Student: The target is sporulation initiation phosphotransferase B from Bacillus subtilis: MKDVSKNQEENISDTALTNELIHLLGHSRHDWMNKLQLIKGNLSLQKYDRVFEMIEEMVIDAKHESKLSNLKTPHLAFDFLTFNWKTHYMTLEYEVLGEIKDLSAYDQKLAKLMRKLFHLFDQAVSRESENHLTVSLQTDHPDRQLILYLDFHGAFADPSAFDDIRQNGYEDVDIMRFEITSHECLIEIGLD

The starting binder is a nanobody: QVQLVESGGGLVQAGGSLRLSCAASRYISSRYTAAWFRRAPGKEREFVAAINWRTEITYYADSVKGRFTISRDHAKNTVSLQMNSLRPEDTAVYYCAIVYSDYDYDDPDEYNYWGQGTRVTVSA

Folding the sequences together gives this model.
């Protein structure tokens, strides 16, 4: 009896995971198809300079995706790669400034930190505005193993969501800068 | 609040070179476009050059193509303008500007943050 129930739970869990992976692949396909349709549309209008810019942006986006995936931070990478396919009140962009580096020692710490920050942003932002967050990972700073830059543009409805982290910090993370206005936020975080 | 500070202006003879630099007071993310504009005495501001921070795609006014080069350095948080083969008509106050997003890169009304300017004088 118990073994039969356990096998059914394991089979259901495997099917659920497989279905989620298929869903994620569907999101990726939709993103590529959207980009191709925009390129085709601009080609039909003979906007060749615009097409060139779009292709260069796609190449740069793919380059940063590749860099992120090669930092040996699978939890952080997965969270970033799937962010825009989940319910959030902002669009995420990211970049890796500098060379590929082994950051495996930081993966769990970074993933936990970024999930906390994403949650705080989702609480704080206006759901009526176009909100954009850029996260930059700088690996080539001479004095730090890693610097994170979070650059937000949009609107805040409840910036008090940040009060605790601004006053008390977060664990042993070095928050070097935290500037916030009604429409912008810049956070700089150092890790060693 | 971003503050931009230009440097590198001065007096130079025609045919000479100058390098302008623009330092930002905070980190500038990849969604920004940076540009140089100039204002000659008695004239309107005119576009000189722009660079997309992420892709490094550059744009130039026809009057400076082949002579000027815009570049950026993420580690120094700076944008630069290398000006070669200078002519008396390049005499102007040069302004650094940035905008979040990259709409009309050559329209000064689109830019949110401006430096105070640095004077370039090119003598005959």
């Amino acid at each position: 009896m118990k073994d039969v129930s356990k096998n059914q739970e394991e089979n259901i869990s495997d099917t659920a995971l497989t279905n989620e992976l298929i869903h994620l692949l569907g999101h990726s396909r939709h993103d590529w198809m959207n980009k191709l349709q925009l390129i085709k549309g601009n080609l039909s209008l003979q906007k060749y300079d615009r097409v060139f810019e779009m292709i260069e942006e796609m190449v740069i986006d793919a380059k940063h995706e590749s860099k992120l995936s090669n930092l040996k931070t699978p939890h952080l990478a997965f969270d970033f790669l799937t962010f825009n396919w989940k319910t959030h009140y902002m669009t995420l962009e990211y970049e890796v400034l500098g060379e590929i580096k082994d950051l495996s020692a930081y993966d769990q710490k970074l993933a936990k930190l970024m999930r906390k920050l994403f949650h705080l942003f989702d609480q704080a932002v206006s759901r009526e505005s176009e909100n954009h967050l850029t996260v930059s990972l700088q690996t080539d700073h001479p004095d730090r193993q890693l610097i994170l830059y979070l650059d937000f543009h949009g609107a805040f409805a409840d910036p008090s969501a940040f009060d605790d982290i601004r006053q008390n910090g977060y664990e042993d993370v070095d928050i070097m800068r935290f500037e916030i206005t009604s429409h912008e936020c810049l956070i700089e975080i150092g890790l060693d | 609040q971003v503050q931009l500070v230009e440097s590198g202006g001065g007096l130079v003879q025609a045919g000479g070179s100058l390098r302008l630099s623009c330092a930002a007071s905070r980190y500038i993310s990849s969604r920004y476009t940076a540009a140089w504009f100039r204002r000659a005495p008695g004239k309107e501001r005119e576009f000189v050059a722009a660079i997309n921070w992420r892709t490094e795609i550059t744009y130039y006014a026809d009057s400076v193509k082949g002579r000027f080069t815009i570049s950026r350095d993420h580690a120094k948080n700076t944008v630069s303008l290398q000006m070669n083969s200078l002519r008396p008509e390049d005499t102007a106050v040069y302004y650094c500007a940035i905008v979040y997003s990259d709409y009309d890169y050559d329209d000064p009304d689109e830019y949110n943050y401006w430096g105070q300017g640095t004077r370039v004088t090119v003598s005959a």

Where do they meet?

Tutor: At an acidic site spanning a target helix, with Glu53, Glu56, Glu57 and Asp61, and neighbouring strands, with Glu93, Glu95, Asp151 and Glu184. Every structure and binding effect here is computed, not measured. Numbering runs sequentially along each chain, without an antibody scheme. Mutated residues are always the binder's, and the partners they touch are the target's.

Student: Ser30 hydrogen-bonds to Glu95, Thr55 rests on Glu57 and Ile60, Tyr100 lies against His153, and Asp102 sits near the like-charged Glu57. What's S30R+T55G+Y100R+D102Y likely to do to binding?

Tutor: Likely diminish it. Arg30 forms salt bridges with Asp61 and Glu93, and Arg100 hydrogen-bonds to His153, but Gly55 lets go of the helix and Tyr102 only grazes Glu53. No single mutation can be blamed.

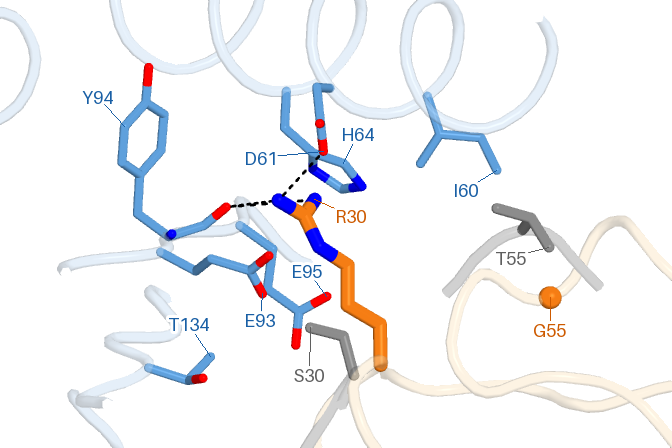
S30R+T55G near target Ile60, Asp61, Glu93 and Glu95, with old side chains gray, new ones orange and target residues blue. Dashes in these pictures mark polar contacts in a single prediction; the text counts only contacts that most of the models share.

Student: Arg26 pairs with Asp151 and Glu184, Arg31 with Glu93. Tyr59 hydrogen-bonds to Glu53, and Tyr100 touches His153. Is R26V+R31L+Y59N+Y100V predicted to bind weaker or stronger than the baseline, our best design so far?

Tutor: Much weaker, by prediction. The model finds no reliable placement, perhaps because small hydrophobic residues cannot replace the arginines' charge pairing.

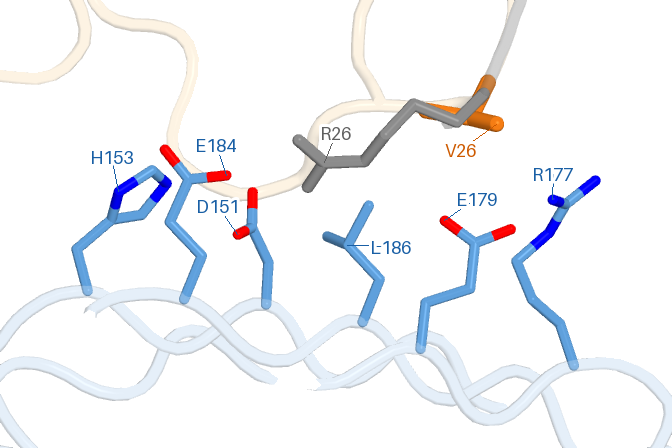
R26V near target Asp151, Glu184 and Leu186.

Student: Besides those arginines, Ser29 hydrogen-bonds to Asp151, and Tyr113 to Glu184. Does R26Y+S29K+R31K+Y113T make a better or a worse predicted binder?

Tutor: A far worse one, as modelled. Lys31 keeps the Glu93 salt bridge, but Tyr26 turns to Arg177, Lys29 merely touches Asp151, and Thr113 has no stable partner. Losing those bonds to Asp151 and Glu184 may contribute.

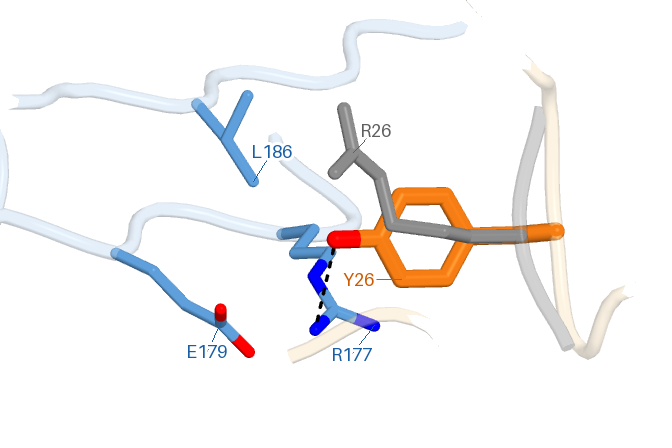
R26Y near target Arg177, Glu179 and Leu186, with the old binder laid onto the new pose.

Student: Is computed binding better after R31Y alone, which replaces a salt-bridge partner of Glu93?

Tutor: No, it's predicted to be worse. Tyr31 hydrogen-bonds to Glu93 and touches Thr134, which suggests that neutral contacts don't make up for the charge.

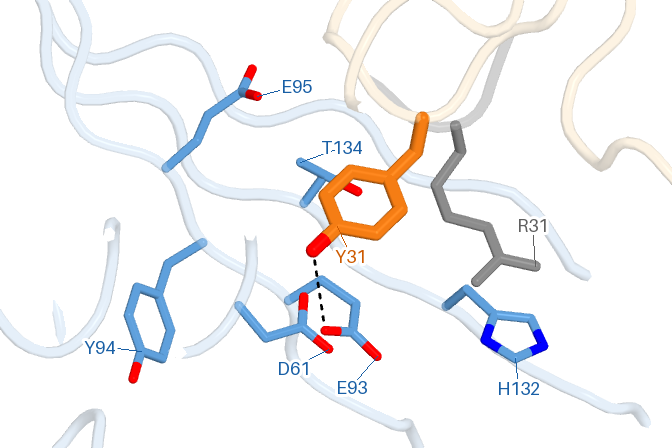
R31Y near target Glu93, His132 and Thr134.

Student: Ile57 lies against Glu53 and Glu56. What's I57R likely to do?

Tutor: Likely nothing much. Arg57 pairs with Glu56 and touches Phe52. The cost of stripping water from those charges may cancel their attraction.

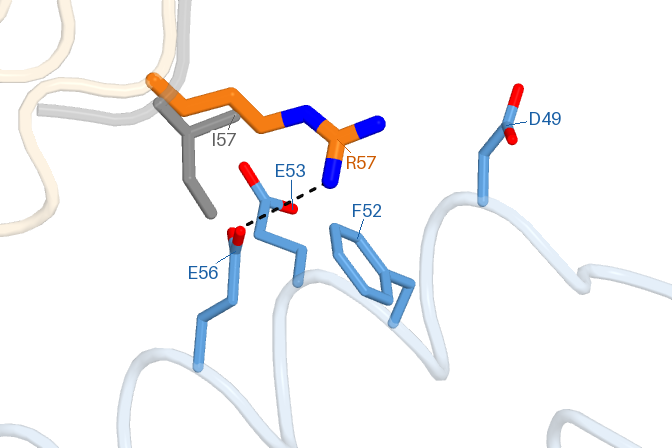
I57R near target Phe52, Glu53 and Glu56.

Student: Ser29 touches Thr134 while bonding to Asp151. Would S29H be expected to bind weaker or stronger?

Tutor: Weaker, most likely. His29 bonds to Glu95 and Ser136 instead, and binder Tyr27 loses its hydrogen bonds to both. The larger ring seems to abandon Asp151 and compete with its neighbour.

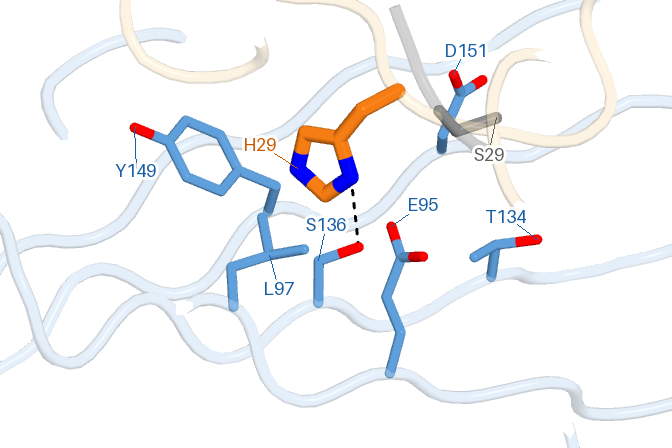
S29H near target Glu95, Ser136 and Asp151.

Student: Ser30 has that hydrogen bond to Glu95. Is S30R alone expected to make a better or a worse binder?

Tutor: A better one, in the model, and it becomes the baseline. Arg30 reaches Asp61 for a salt bridge and bonds to the backbone of Tyr94, while its own backbone holds Glu95. Its length and charge probably let it grip helix and strand together.

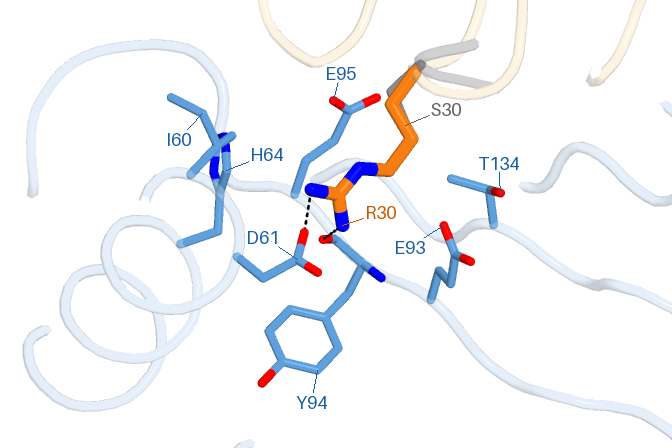
S30R near target Asp61, Tyr94 and Glu95.

Student: Now Ser29 bonds to Asp151, Thr55 meets Glu56 and Glu57, Tyr100 meets His153, and Tyr103 grazes Arg50. Is modelled binding better after S29T+T55G+Y100R+Y103S?

Tutor: No, it's predicted to be far worse. Arg100 bonds to His153, but Thr29 lacks the Asp151 hydrogen bond, Gly55 and Ser103 make little contact, and binder Tyr27 loses its bonds to Glu95 and Ser136. These losses may add up.

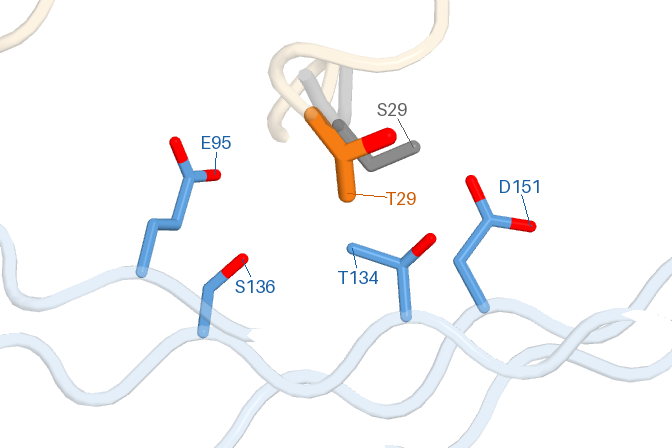
S29T near target Thr134 and Asp151.

Student: What's S29N likely to do at that same spot by Thr134 and Asp151?

Tutor: Likely nothing, so the baseline stays. Asn29 keeps the Asp151 bond. Binder Tyr32 gains one there too, perhaps offsetting those that binder Tyr27 loses.

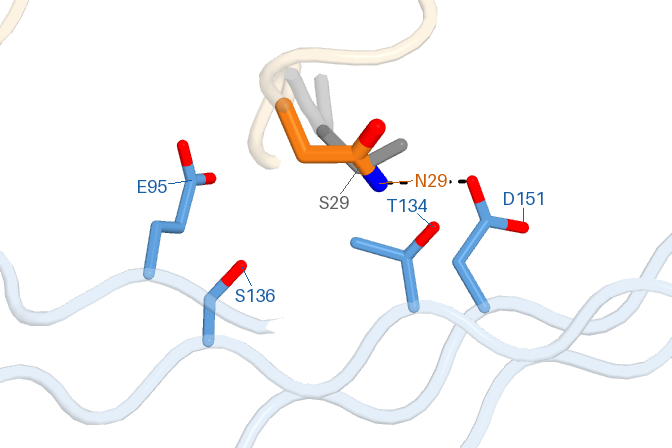
S29N near target Thr134, Ser136 and Asp151.

Student: Ser29 holds Asp151, Thr55 and Ile57 lean on the helix glutamates, and Val99 has no lasting contact. Is S29N+T55N+I57R+V99A predicted to bind weaker or stronger?

Tutor: Slightly stronger, most likely, and all four carry forward. Asn29 bonds to Asp151, Asn55 touches Glu57, Arg57 pairs with Glu56, and Ala99 stays off the target. S29N and I57R each looked neutral alone, so the source of this small gain is unclear.

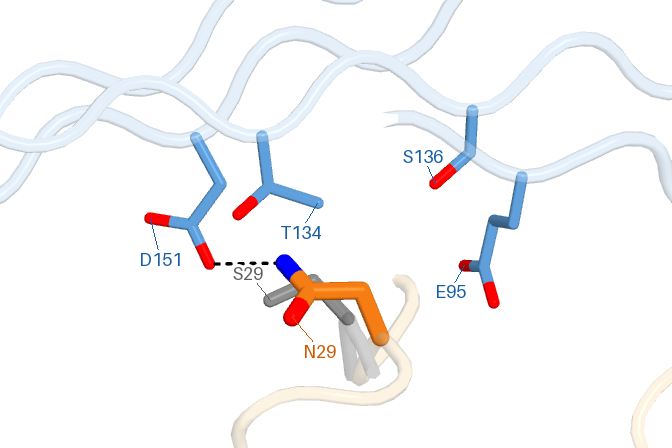
S29N near target Glu95, Thr134 and Asp151.

Student: The binder's own Glu56 rests on target Ile60. Is E56G expected to make a better or a worse binder?

Tutor: Neither; predicted binding stays comparable, and the mutation isn't kept. Gly56 hardly reaches Ile60, so that contact seems dispensable.

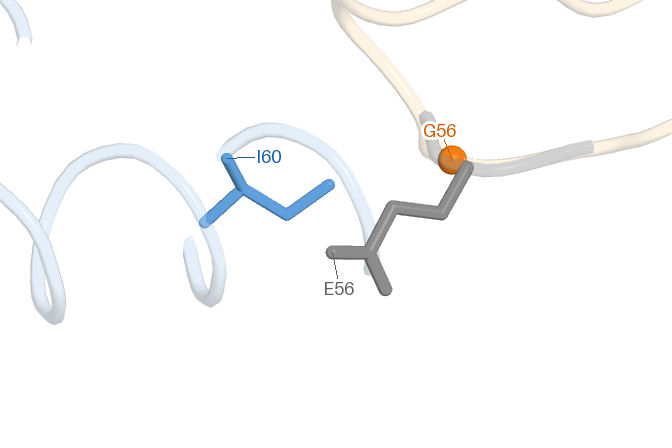
Binder mutation E56G near target Ile60.

Student: Tyr100 still lies against His153. Is predicted binding better after Y100R alone?

Tutor: No, it's computed to be worse. Arg100 bonds to His153 and pairs with Glu184, but binder Tyr32 loses its His153 bond and its packing against Asp151. The aromatic ring may support this patch better than an added charge does.

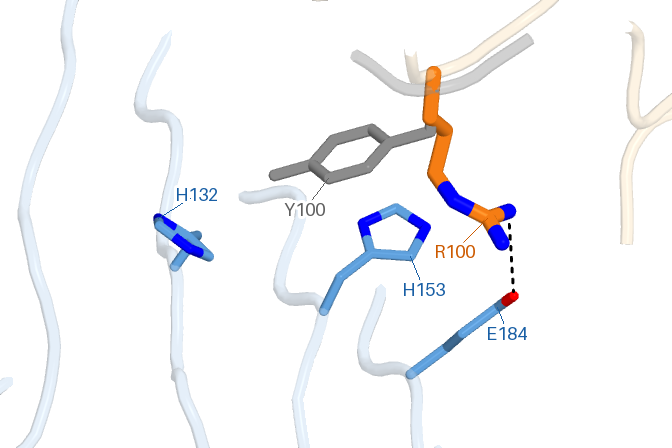
Y100R near target His132, His153 and Glu184.

Student: Asn29 bonds to Asp151, Arg30 pairs with Asp61, Arg54 with Glu93, and Tyr100 meets His153. What's N29E+R30F+R54I+Y100E likely to do?

Tutor: Likely diminish binding greatly. No trustworthy pose emerges. Removing arginines and adding glutamates plausibly makes the binder repel this acidic surface.

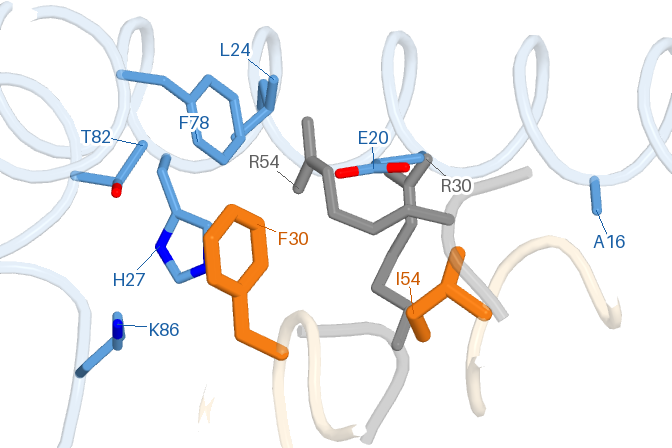
R30F+R54I with target Glu20, Leu24, His27 and Phe78, the old binder laid onto the new pose.

Student: Tyr27 bonds to Glu95 and covers Leu97, Ser136 and Tyr149. Arg54 pairs with Glu93, Asn55 touches Glu57, and Arg57 pairs with Glu56. Would Y27I+R54K+N55A+R57S be expected to bind weaker or stronger?

Tutor: Probably neither, and the baseline stands. Ile27 retains Tyr149 and Lys54 retains Glu93, while Ala55 and Ser57 largely disengage. Binder Arg26 regains its Glu184 salt bridge, which may help compensate.

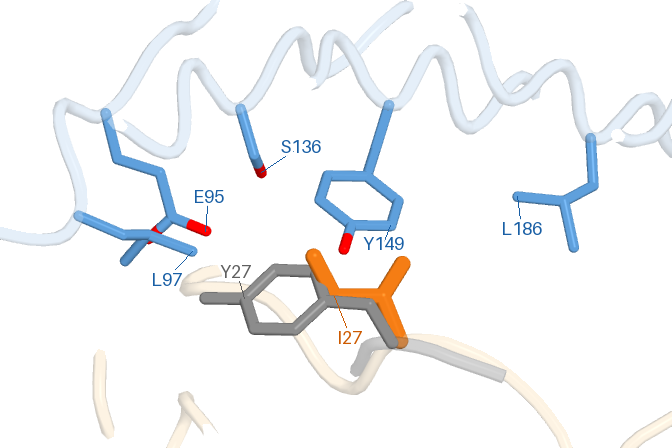
Y27I near target Glu95, Leu97 and Tyr149.

Student: Arg30 holds Asp61 and the Tyr94 backbone. Is reverting it with R30S expected to make a better or a worse binder?

Tutor: A worse one, by prediction. Ser30 offers just a hydrogen bond to Glu95. This trial supports the value of arginine's reach and charge in a different background.

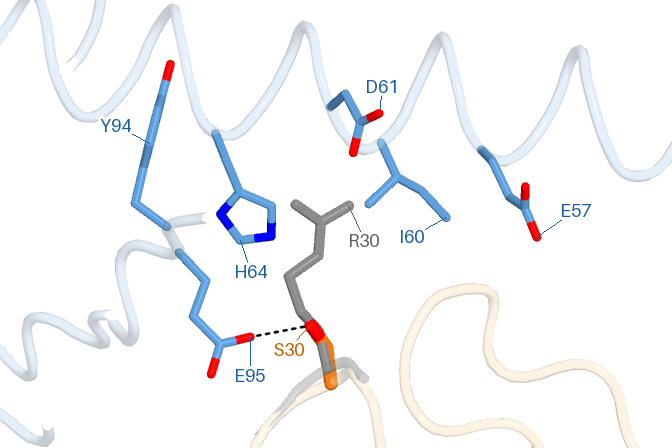
R30S near target Asp61, Tyr94 and Glu95.

Student: Trp53 only brushes Ile60, while binder Ile28, Tyr103 and Glu110 have no stable target partners. Is predicted binding better after I28L+W53Y+Y103S+E110L?

Tutor: Better, yes, in the model, and this becomes the baseline. None of the new residues touches the target consistently, so their contacts don't explain it. Elsewhere, binder Arg30 gains a salt bridge to Glu93, and Arg31 a hydrogen bond to His132. Altered loop shape or less negative charge might be responsible.

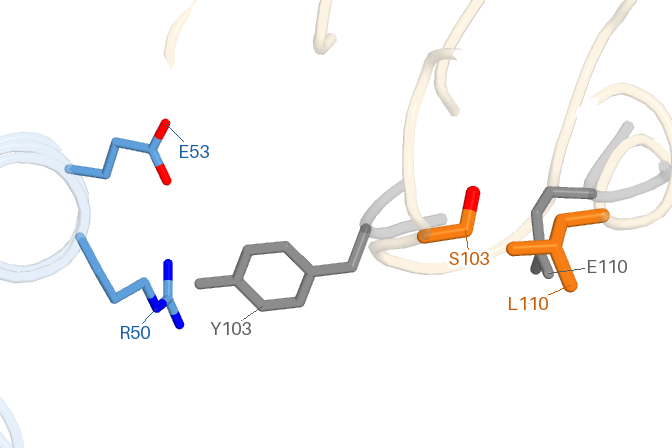
Y103S+E110L with target Arg50 and Glu53.

Student: Arg26 pairs with Asp151, Arg31 with Glu93, and Arg57 with Glu53 and Glu56, while Asp102 remains near Glu57. What's R26L+R31I+R57H+D102N likely to do?

Tutor: Likely diminish binding. Leu26 touches Leu186, Ile31 touches Thr134, and His57 hydrogen-bonds to Glu56, but their salt bridges are gone. Asn102 removes a like-charge pairing, apparently too little to compensate.

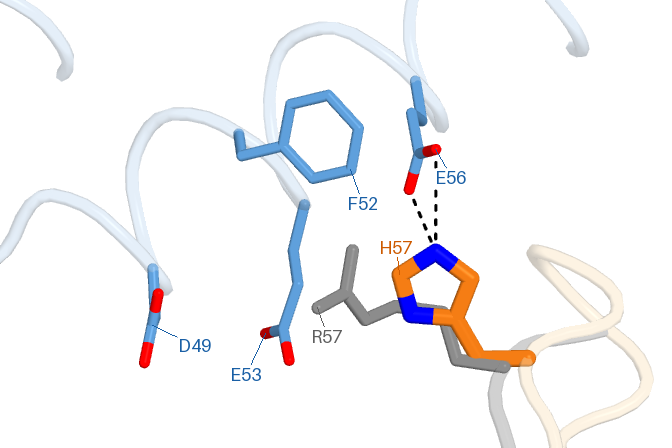
R57H near target Phe52, Glu53 and Glu56.

Student: Which design is best overall?

Tutor: The one carrying S30R, then S29N+T55N+I57R+V99A, then I28L+W53Y+Y103S+E110L. It is predicted to bind far better than the start, with a confidently modelled interface: QVQLVESGGGLVQAGGSLRLSCAASRYLNRRYTAAWFRRAPGKEREFVAAINYRNERTYYADSVKGRFTISRDHAKNTVSLQMNSLRPEDTAVYYCAIAYSDSDYDDPDLYNYWGQGTRVTVSA

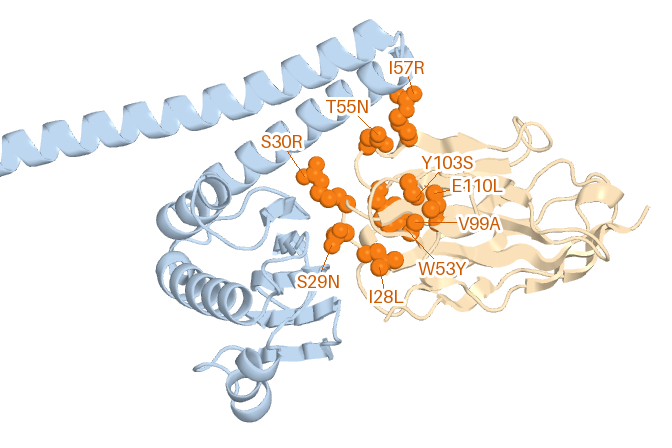
The final complex, with the target pale blue, the binder pale orange and side chains that differ from the start as orange spheres.

Student: So what does this target want from a binder?

Tutor: The predictions favor well-placed positive charge, especially in CDR1, the first binding loop. Single mutations support binder Arg30, reaching Asp61 and the Tyr94 backbone, and Arg31, pairing with Glu93. Binder Arg26 against Asp151 also looks useful, though it only changes in combinations. Likewise, arginine or lysine appears to serve at position 54.

They also favor serine or asparagine at binder position 29, bonding to Asp151, and tyrosine at 100 against His153. Binder positions 27, 56 and 57 seem more tolerant.

They disfavor trading the CDR1 arginines for neutral residues, putting histidine at 29 and, on evidence from combinations only, glycine at 55 or added acids facing the site. Even on this acidic surface, position 100 shows that a new salt bridge need not improve predicted binding.